A binder for this site has to cover greasy side chains while accommodating the charges right beside them. The target, a 4'-phosphopantetheinyl transferase domain-containing protein from Halobacteria, presents helices that mix aromatic rings with arginines and glutamates, next to a loop rich in alanine and proline. All structures and outcomes here are computed predictions, and real binding may differ.

The target sequence: MTMREEGTSDGDAGGNTADTVDSVTFTDAKPRTGLSSDSSPVVRHGIDLVSIERIASLLAEFGESFRDRAFTKSERAYCDRQGTPAQHYAARWAAKEAFCKTLDAASPAIPLDSVAVVRKRADPHLRLEPPATEAFGRMLARRNVSPETVELAVSLSHDKDAGYAIGSVTVFSIDSSLDE

The starting design, a 76-residue minibinder: MKLTKEFLNDKDFRERLEILFSLFLANEKDKKIFEENKEKMIKRALELLLKKQENGEHILQHEVVLEVWREFKKKS

Here is the predicted structure of the unmutated complex.
């Protein structure tokens, strides 16, 4: 069963004030302790830190080509609506790089625009498109993790004064398939 | 993951670098410069990454890739 429909979100790209969302609470998350086994709820974890000034420089120097290749249309629409777009772009960059770090060494490289940070009622979620979906699914299969039990938790934040944005992604498996 | 010189021939590492370089190719002239110099640019990027790893520096691959891109764009 190689179904890739883990998300139920339609990509709520509405204009919320998402710069106030610093993290997603992950009540069942456990620290990653190594390679996953069937008994471990945490499969992989990734974190990334990026300079807001660096992202601002890229946006200024490369304009549309950078946006088109690193961000989805919905991400660009959200970020460009904000008063200071660069920090929101940087946070999404960091979140998506954090996702890439959850892929293992056997996973192929993926374009950043195949991963999107989307909002559902102000909460950040990740939406994957090909080839990200295939790379992720193959990684789960190598680890004997059923994709229907998998959740992705994403958190992102930025600090204007410190000049950085951070993204964190946890891949975890909840065995909710037990017969009831 | 620890980088080594053998990563020059690692398919996934090379594809990662090509994806990163593509972020900075704004037009067809840039794409041509990249295609004409791809092997040299990948090799140069790996050299810089290995130096940063050796020095214990924080490694941001996209920063190294951008530095290499700017080097080769200036030459053209």
């Amino acid at each position: 069963m190689t179904m890739r429909e883990e998300g139920t979100s339609d990509g709520d790209a509405g204009g919320n004030t998402a710069d106030t969302v610093d993290s997603v609470t992950f009540t069942d998350a456990k620290p990653r302790t190594g390679l996953s086994s069937d008994s471990s709820p945490v499969v992989r974890h990734g974190i990334d830190l990026v300079s807001i000034e660096r992202i601002a420089s890229l946006l200024a120097e490369f304009g549309e080509s950078f946006r088109d290749r690193a961000f989805t249309k919905s991400e660009r629409a959200y970020c460009d609506r904000q008063g200071t777009p660069a920090q929101h772009y940087a946070a999404r960059w960091a979140a998506k790089e954090a996702f890439c770090k959850t892929l293992d060494a056997a996973s192929p490289a993926i374009p950043l625009d195949s991963v999107a940070v989307v909002r559902k009622r102000a909460d950040p979620h990740l939406r994957l498109e090909p080839p990200a979906t295939e790379a992720f699914g193959r990684m789960l299969a190598r680890r004997n993790v059923s994709p229907e039990t998998v959740e992705l938790a994403v958190s992102l934040s930025h600090d204007k004064d410190a000049g950085y944005a951070i993204g964190s992604v946890t891949v975890f498996s909840i065995d909710s398939s037990l017969d009831e | 993951m620890k980088l080594t010189k053998e990563f020059l021939n690692d398919k996934d590492f090379r594809e990662r670098l090509e994806i990163l370089f593509s972020l900075f190719l704004a037009n067809e002239k840039d794409k041509k410069i990249f295609e004409e110099n791809k092997e040299k640019m990948i090799k140069r990027a790996l050299e810089l990454l290995l130096k940063k790893q050796e020095n214990g520096e924080h490694i941001l691959q996209h920063e190294v890739v951008l530095e290499v891109w700017r080097e080769f764009k200036k030459k053209s």

The binder's second helix lays Leu23 against the target's Phe66, Arg69, Ala70 and Trp93, while its fourth helix adds packing and salt bridges. A script picks the substitutions, and each candidate is compared with the parent, the best design up to that point.

The first candidate combines Ile19Arg and Lys31Arg. The binder's Ile19 rests on target loop residues Ala109, Ile110 and Pro111, and its Lys31, in the third helix, sits near the like-charged target Arg69. The pair is predicted to destabilize the complex, and no reliable binding pose emerges. Plausibly, a charge suits the nonpolar loop patch poorly, while arginine at 31 leaves the repulsion in place.

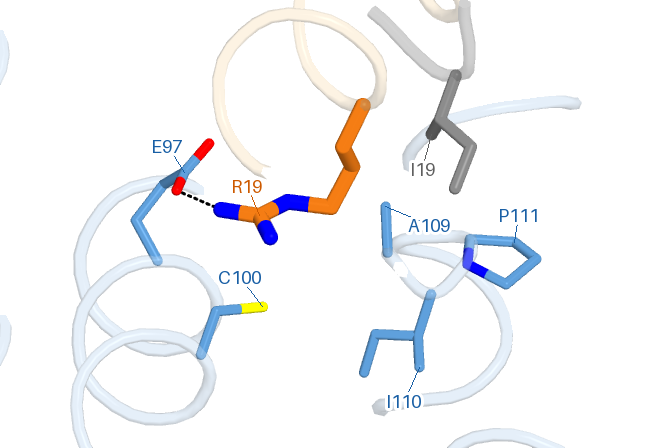
Ile19Arg near target Glu97 and Ala109 to Pro111, with the old side chain gray, the new one orange and target residues blue. The close-ups each come from a single predicted structure, whose polar contacts are dashed; the text follows the consensus of the predictions, so the two can differ.

Next come Ser22Gly and Phe24Arg, both in the second helix. Ser22 makes a backbone hydrogen bond to target Arg69, and Phe24 lies against target Leu58 and Phe62. The prediction is a less stable complex with an uncertain pose, so the parent stays. Glycine may loosen the helix, and arginine is probably a poor stand-in for a ring among hydrophobic neighbors.

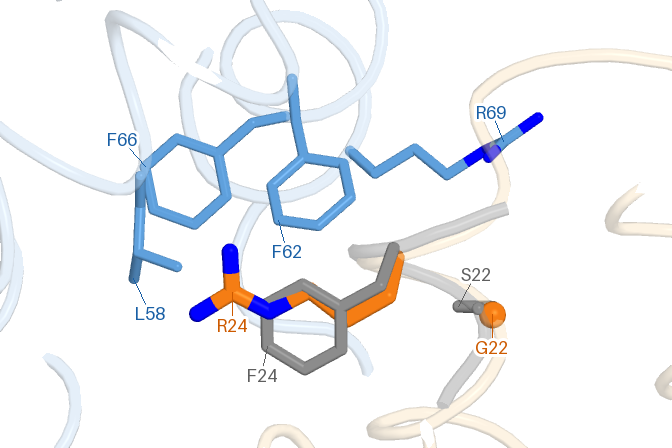
Phe24Arg and Ser22Gly, laid onto the parent's pose, with target Leu58, Phe62, Phe66 and Arg69.

Asp12Tyr and Ile19Met alter the same helix. Asp12 only grazes the target loop from Ala105 to Pro108 and Ala109, while Ile19 covers the stretch from Ala109 to Pro111. This candidate is predicted to stabilize the complex and becomes the parent. Tyr12 now lies against target Ala106, Ser107 and Pro108, and Met19 shifts to target Leu112. A broad ring and a flexible nonpolar chain may cover the loop better, though their contributions cannot be separated.

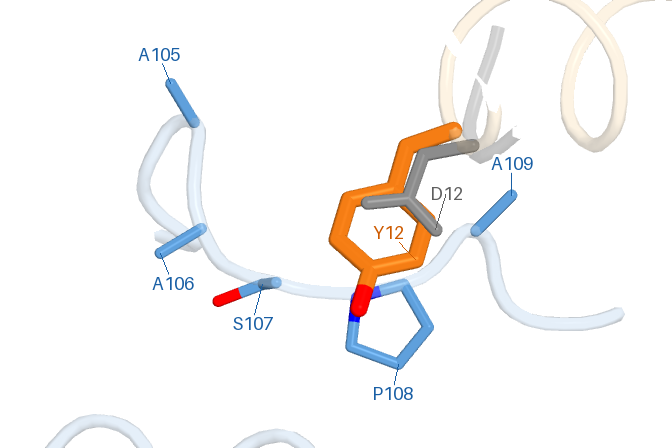
Asp12Tyr beside the target loop from Ala105 to Ala109.

Glu15Asp and Glu63Asp each shorten an acid by one carbon. The binder's Glu15 hydrogen bonds to the backbone of target Ala109, and its Glu63, in the fourth helix, leans on target Arg54 and forms a salt bridge with it. Together they are expected to destabilize the complex and are dropped. Asp63 keeps both interactions, but Asp15 loses the hydrogen bond and binder Tyr12 slips off target Ala106. Reduced reach is a likely explanation.

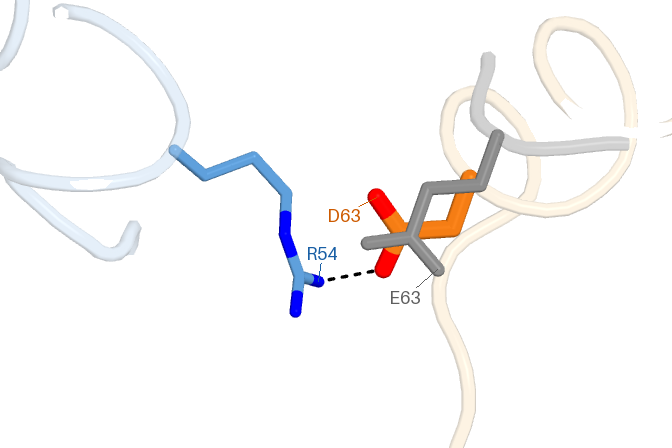
Glu63Asp beside target Arg54.

Another candidate pairs Tyr12Asp with Leu25Phe. Tyr12 covers target Ala106 to Pro108, and Leu25, in the loop after the second helix, makes a backbone hydrogen bond to target Arg69. A large destabilization is predicted, and the binder cannot be placed with confidence. Losing the ring probably hurts, but the starting design docked with Asp12, so the bulkier Phe25 may share the blame.

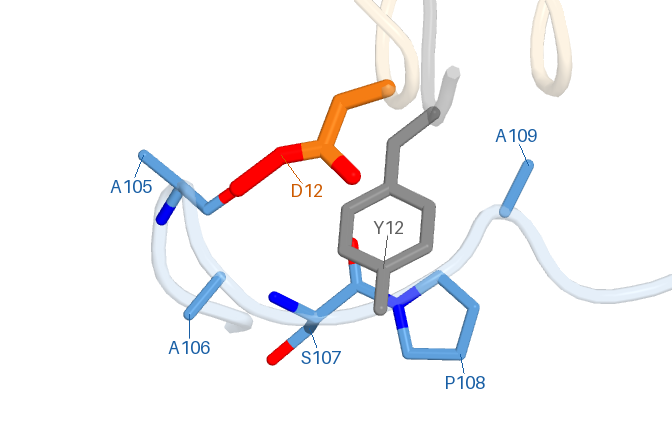
Tyr12Asp with target residues Ala105 to Ala109.

Phe7Leu and Ala26Met change positions with little hold on the target. Phe7, in the first helix, has no lasting contact, and the loop residue Ala26 just brushes target Ser65 and Arg69. The modelled complex is stabilized, and both substitutions carry forward. Met26 settles against target Phe62, while Leu7 remains uninvolved. The added hydrophobic contact could explain the gain, even though binder Arg70 now approaches the like-charged target Arg54, but an effect of Leu7 on the fold is also possible.

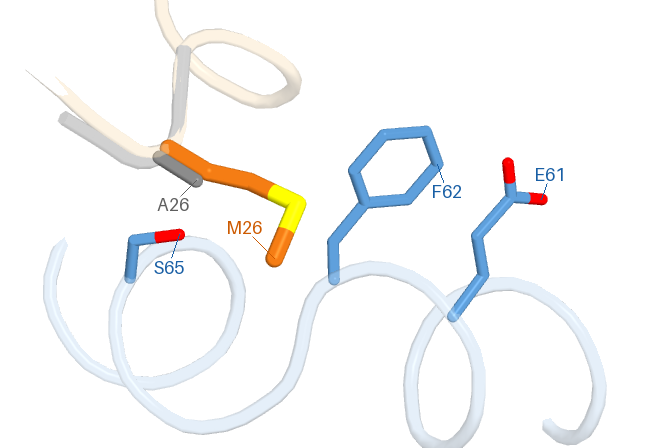
Ala26Met with target Glu61, Phe62 and Ser65.

Glu15Arg and Glu63Asn remove two negative charges from the binder. In this parent, Glu15 only skims target Pro108 and Ala109, while Glu63 still pairs with target Arg54. The candidate is predicted to destabilize the complex greatly and yields no trustworthy pose. Asparagine cannot form the salt bridge, and a more positive binder may sit less comfortably near the target's arginines.

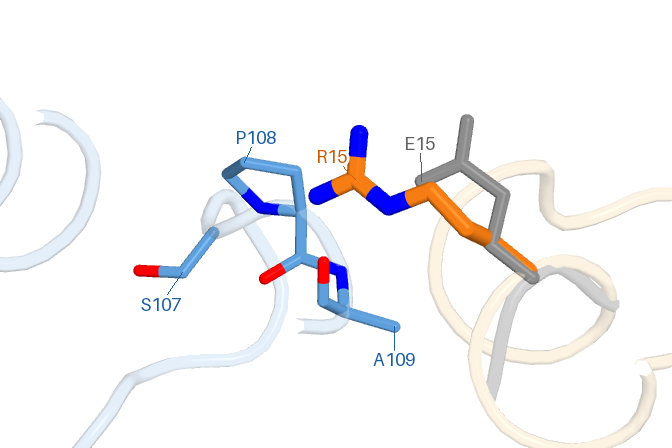
Glu15Arg, laid onto the parent's pose, with target Ser107, Pro108 and Ala109.

Glu15Phe comes with Ser22Gly, replacing the acid at the edge of the target loop and the serine whose backbone bond reaches target Arg69. Predicted stability falls sharply, with no clear docking arrangement. Both candidates containing Gly22 have lost ground, which fits a need for a firm helix there, although glycine is not tested alone.

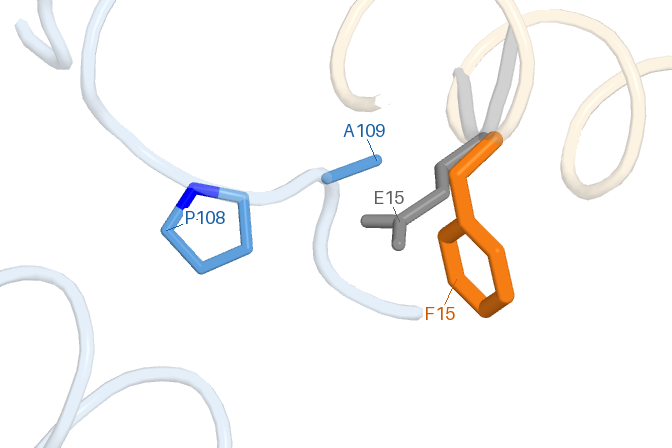
Glu15Phe, laid onto the parent's pose, with target Pro108 and Ala109.

Met19Gln and Met26Glu put polar groups where the binder's methionines touch target Leu112 and Phe62, respectively. The computed complex is strongly destabilized, so the methionines stay. Gln19 leaves Leu112 for target Ala109 to Pro111 and hydrogen bonds to the Ala109 backbone, while Glu26 still meets Phe62. Contacts can persist while their chemistry worsens: stripping water from an amide and a carboxylate probably costs more than the new bond repays.

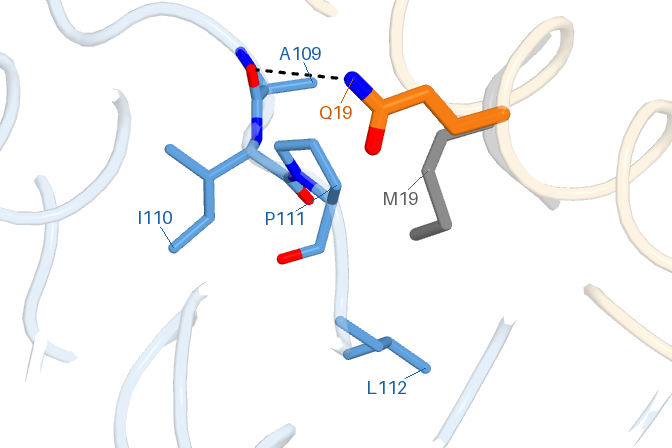
Met19Gln with target Ala109, Ile110, Pro111 and Leu112.

Leu60Phe and Lys75Ala lie at either end of the binder's fourth helix. Leu60, in the preceding loop, lightly touches target Leu49, and Lys75 has no consistent partner on the target. These substitutions are predicted to stabilize the complex, giving a new parent. Phe60 makes glancing contact with the target strand residues Leu49, Val50 and Tyr164, and Ala75 makes no steady contact. The larger ring may cover a little more nonpolar surface, but such light contacts do not fully explain the result.

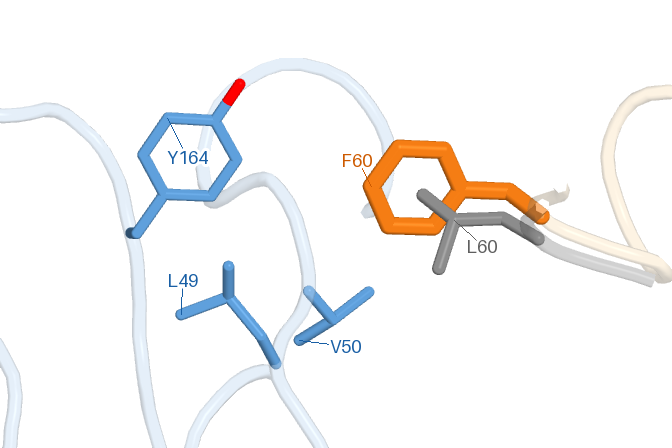
Leu60Phe with target Leu49, Val50 and Tyr164.

Arg16Lys is tried with Val65Ser. Arg16, in the binder's second helix, forms a salt bridge with target Glu97, whereas Val65, in the fourth, does not engage the target. The expected result is a much less stable complex. Lys16 keeps the bridge, binder Tyr12 trades target Ala106 and Ser107 for Ala109, and binder Leu20 meets target Trp93. Lysine may pair less well than arginine, or serine may weaken the binder's own packing.

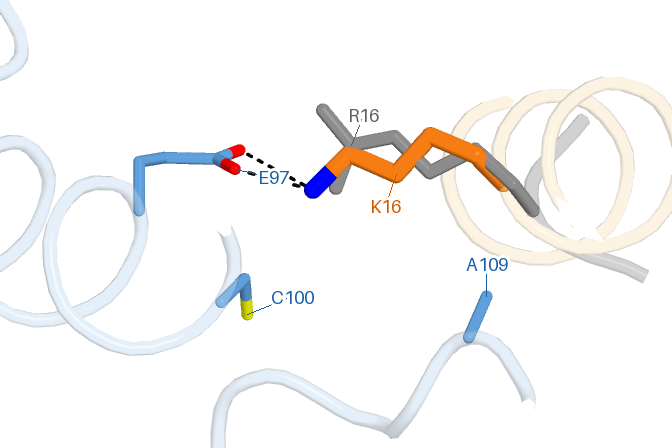
Arg16Lys, from the candidate with Val65Ser, beside target Glu97, Cys100 and Ala109.

Met1Gly with Arg16Lys changes the binder's first residue, which has no regular target contact, and the same partner of target Glu97. This too is predicted to destabilize the complex severely. The salt bridge survives and Gly1 gains nothing, so the contacts offer no explanation. Since a chain end seems unlikely to matter so much, suspicion falls on the lysine.

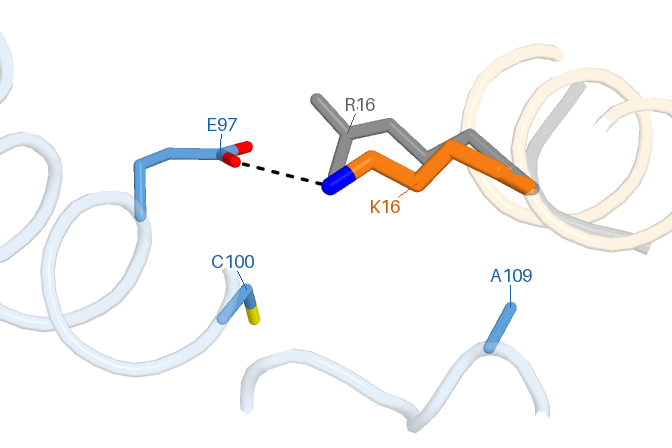
Arg16Lys, from the candidate with Met1Gly, beside target Glu97, Cys100 and Ala109.

In another pairing, Arg16Lys joins Trp69Ile. Arg16 bridges to target Glu97, and Trp69 sits in the fourth helix without a lasting target contact. The model again predicts a large loss of stability. Lys16 holds the bridge and touches target Ala109, while Ile69 stays uninvolved. Target Phe66 passes from binder Leu23 to Phe24, and binder Met26 and Phe60 pick up target Ser65 and Arg54, respectively. This reshuffling may reflect a shifted fit more than a better one.

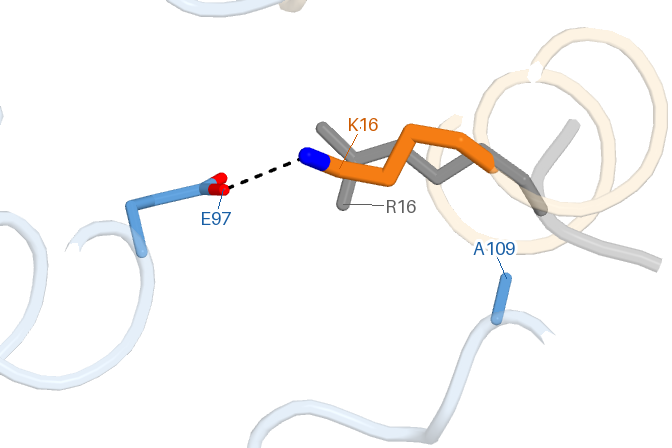
Arg16Lys, from the candidate with Trp69Ile, beside target Glu97 and Ala109.

Asn9Tyr and Arg16Lys alter a first-helix position with no steady target contact and the arginine facing target Glu97. The complex is predicted to be heavily destabilized. Tyr9 finds no partner, Lys16 retains the bridge, and binder Leu20 reaches target Trp93. Lysine is never tested alone, but it is the common factor in four large losses. Arginine's flat guanidinium group can engage both oxygens of a carboxylate, a geometry lysine may be unable to match here.

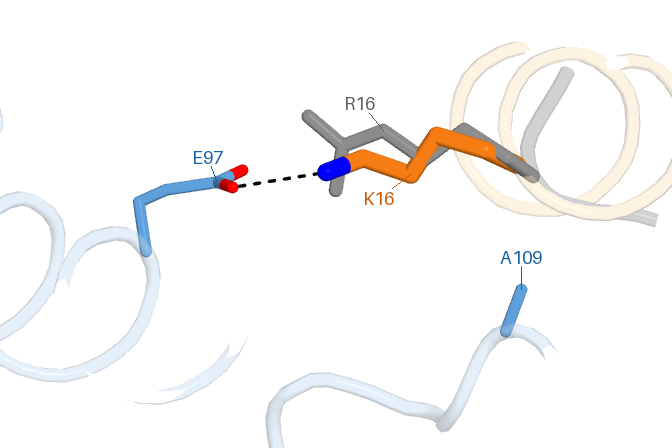
Arg16Lys, from the candidate with Asn9Tyr, beside target Glu97, Cys100 and Ala109.

Tyr12Val and Lys31Trp replace the ring lying on target Ala106 to Pro108 and the positive charge near target Arg69. They are predicted to destabilize the complex by a wide margin, and neither is kept. Val12 reaches target Ser107 and Pro108 but not Ala106, and Trp31 hardly meets Arg69. Any relief from charge repulsion seems outweighed by poorer loop coverage, the bulk of tryptophan, or both.

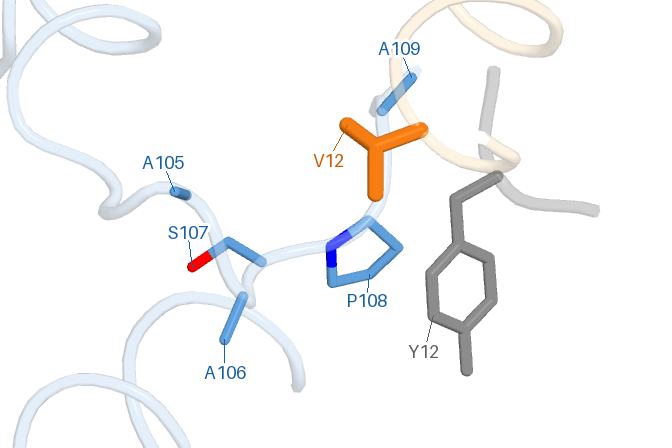
Tyr12Val beside the target loop from Ala105 to Ala109.

The best design overall carries Phe7Leu, Asp12Tyr, Ile19Met, Ala26Met, Leu60Phe and Lys75Ala. It is predicted to form a far more stable complex than the starting design, with a confidently modelled interface.

Its sequence: MKLTKELLNDKYFRERLEMLFSLFLMNEKDKKIFEENKEKMIKRALELLLKKQENGEHIFQHEVVLEVWREFKKAS

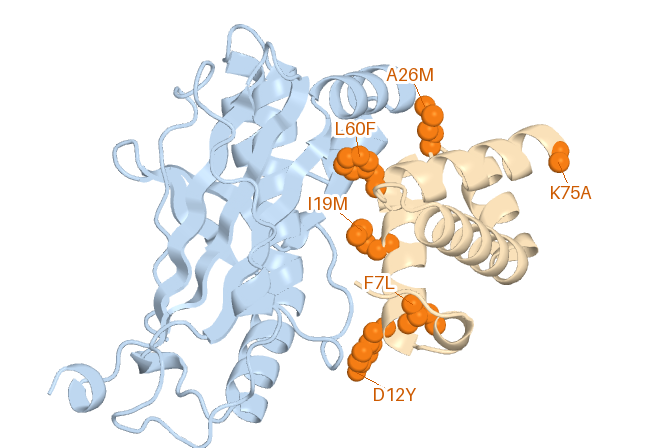
The whole final complex, with the target pale blue, the binder pale orange and the side chains that differ from the start as orange spheres.

The predictions favor a binder with a hydrophobic center. Its Leu23 sits among target Phe66, Ala70 and Trp93, its His62 also meets Trp93, and its Phe24, Met26 and Leu66 gather around target Phe62. Along the target loop, they favor a broad aromatic side chain at binder position 12 and a flexible nonpolar one at 19. A ring at 60 may help near the target's strands.

Around that center, the favored binder offers Arg16 to target Glu97, Glu63 to target Arg54 and Arg70 to target Glu61. It also keeps Glu15 and the backbone hydrogen bonds from positions 22 and 25 to target Arg69. Because the substitutions come in pairs, the cautions are inferences: avoid polar or charged residues at binder positions 19, 24 and 26, glycine at 22, a small side chain at 12, and shortening or removing the acids at 15 and 63. The most consistent warning is against lysine at 16, even when its salt bridge looks intact.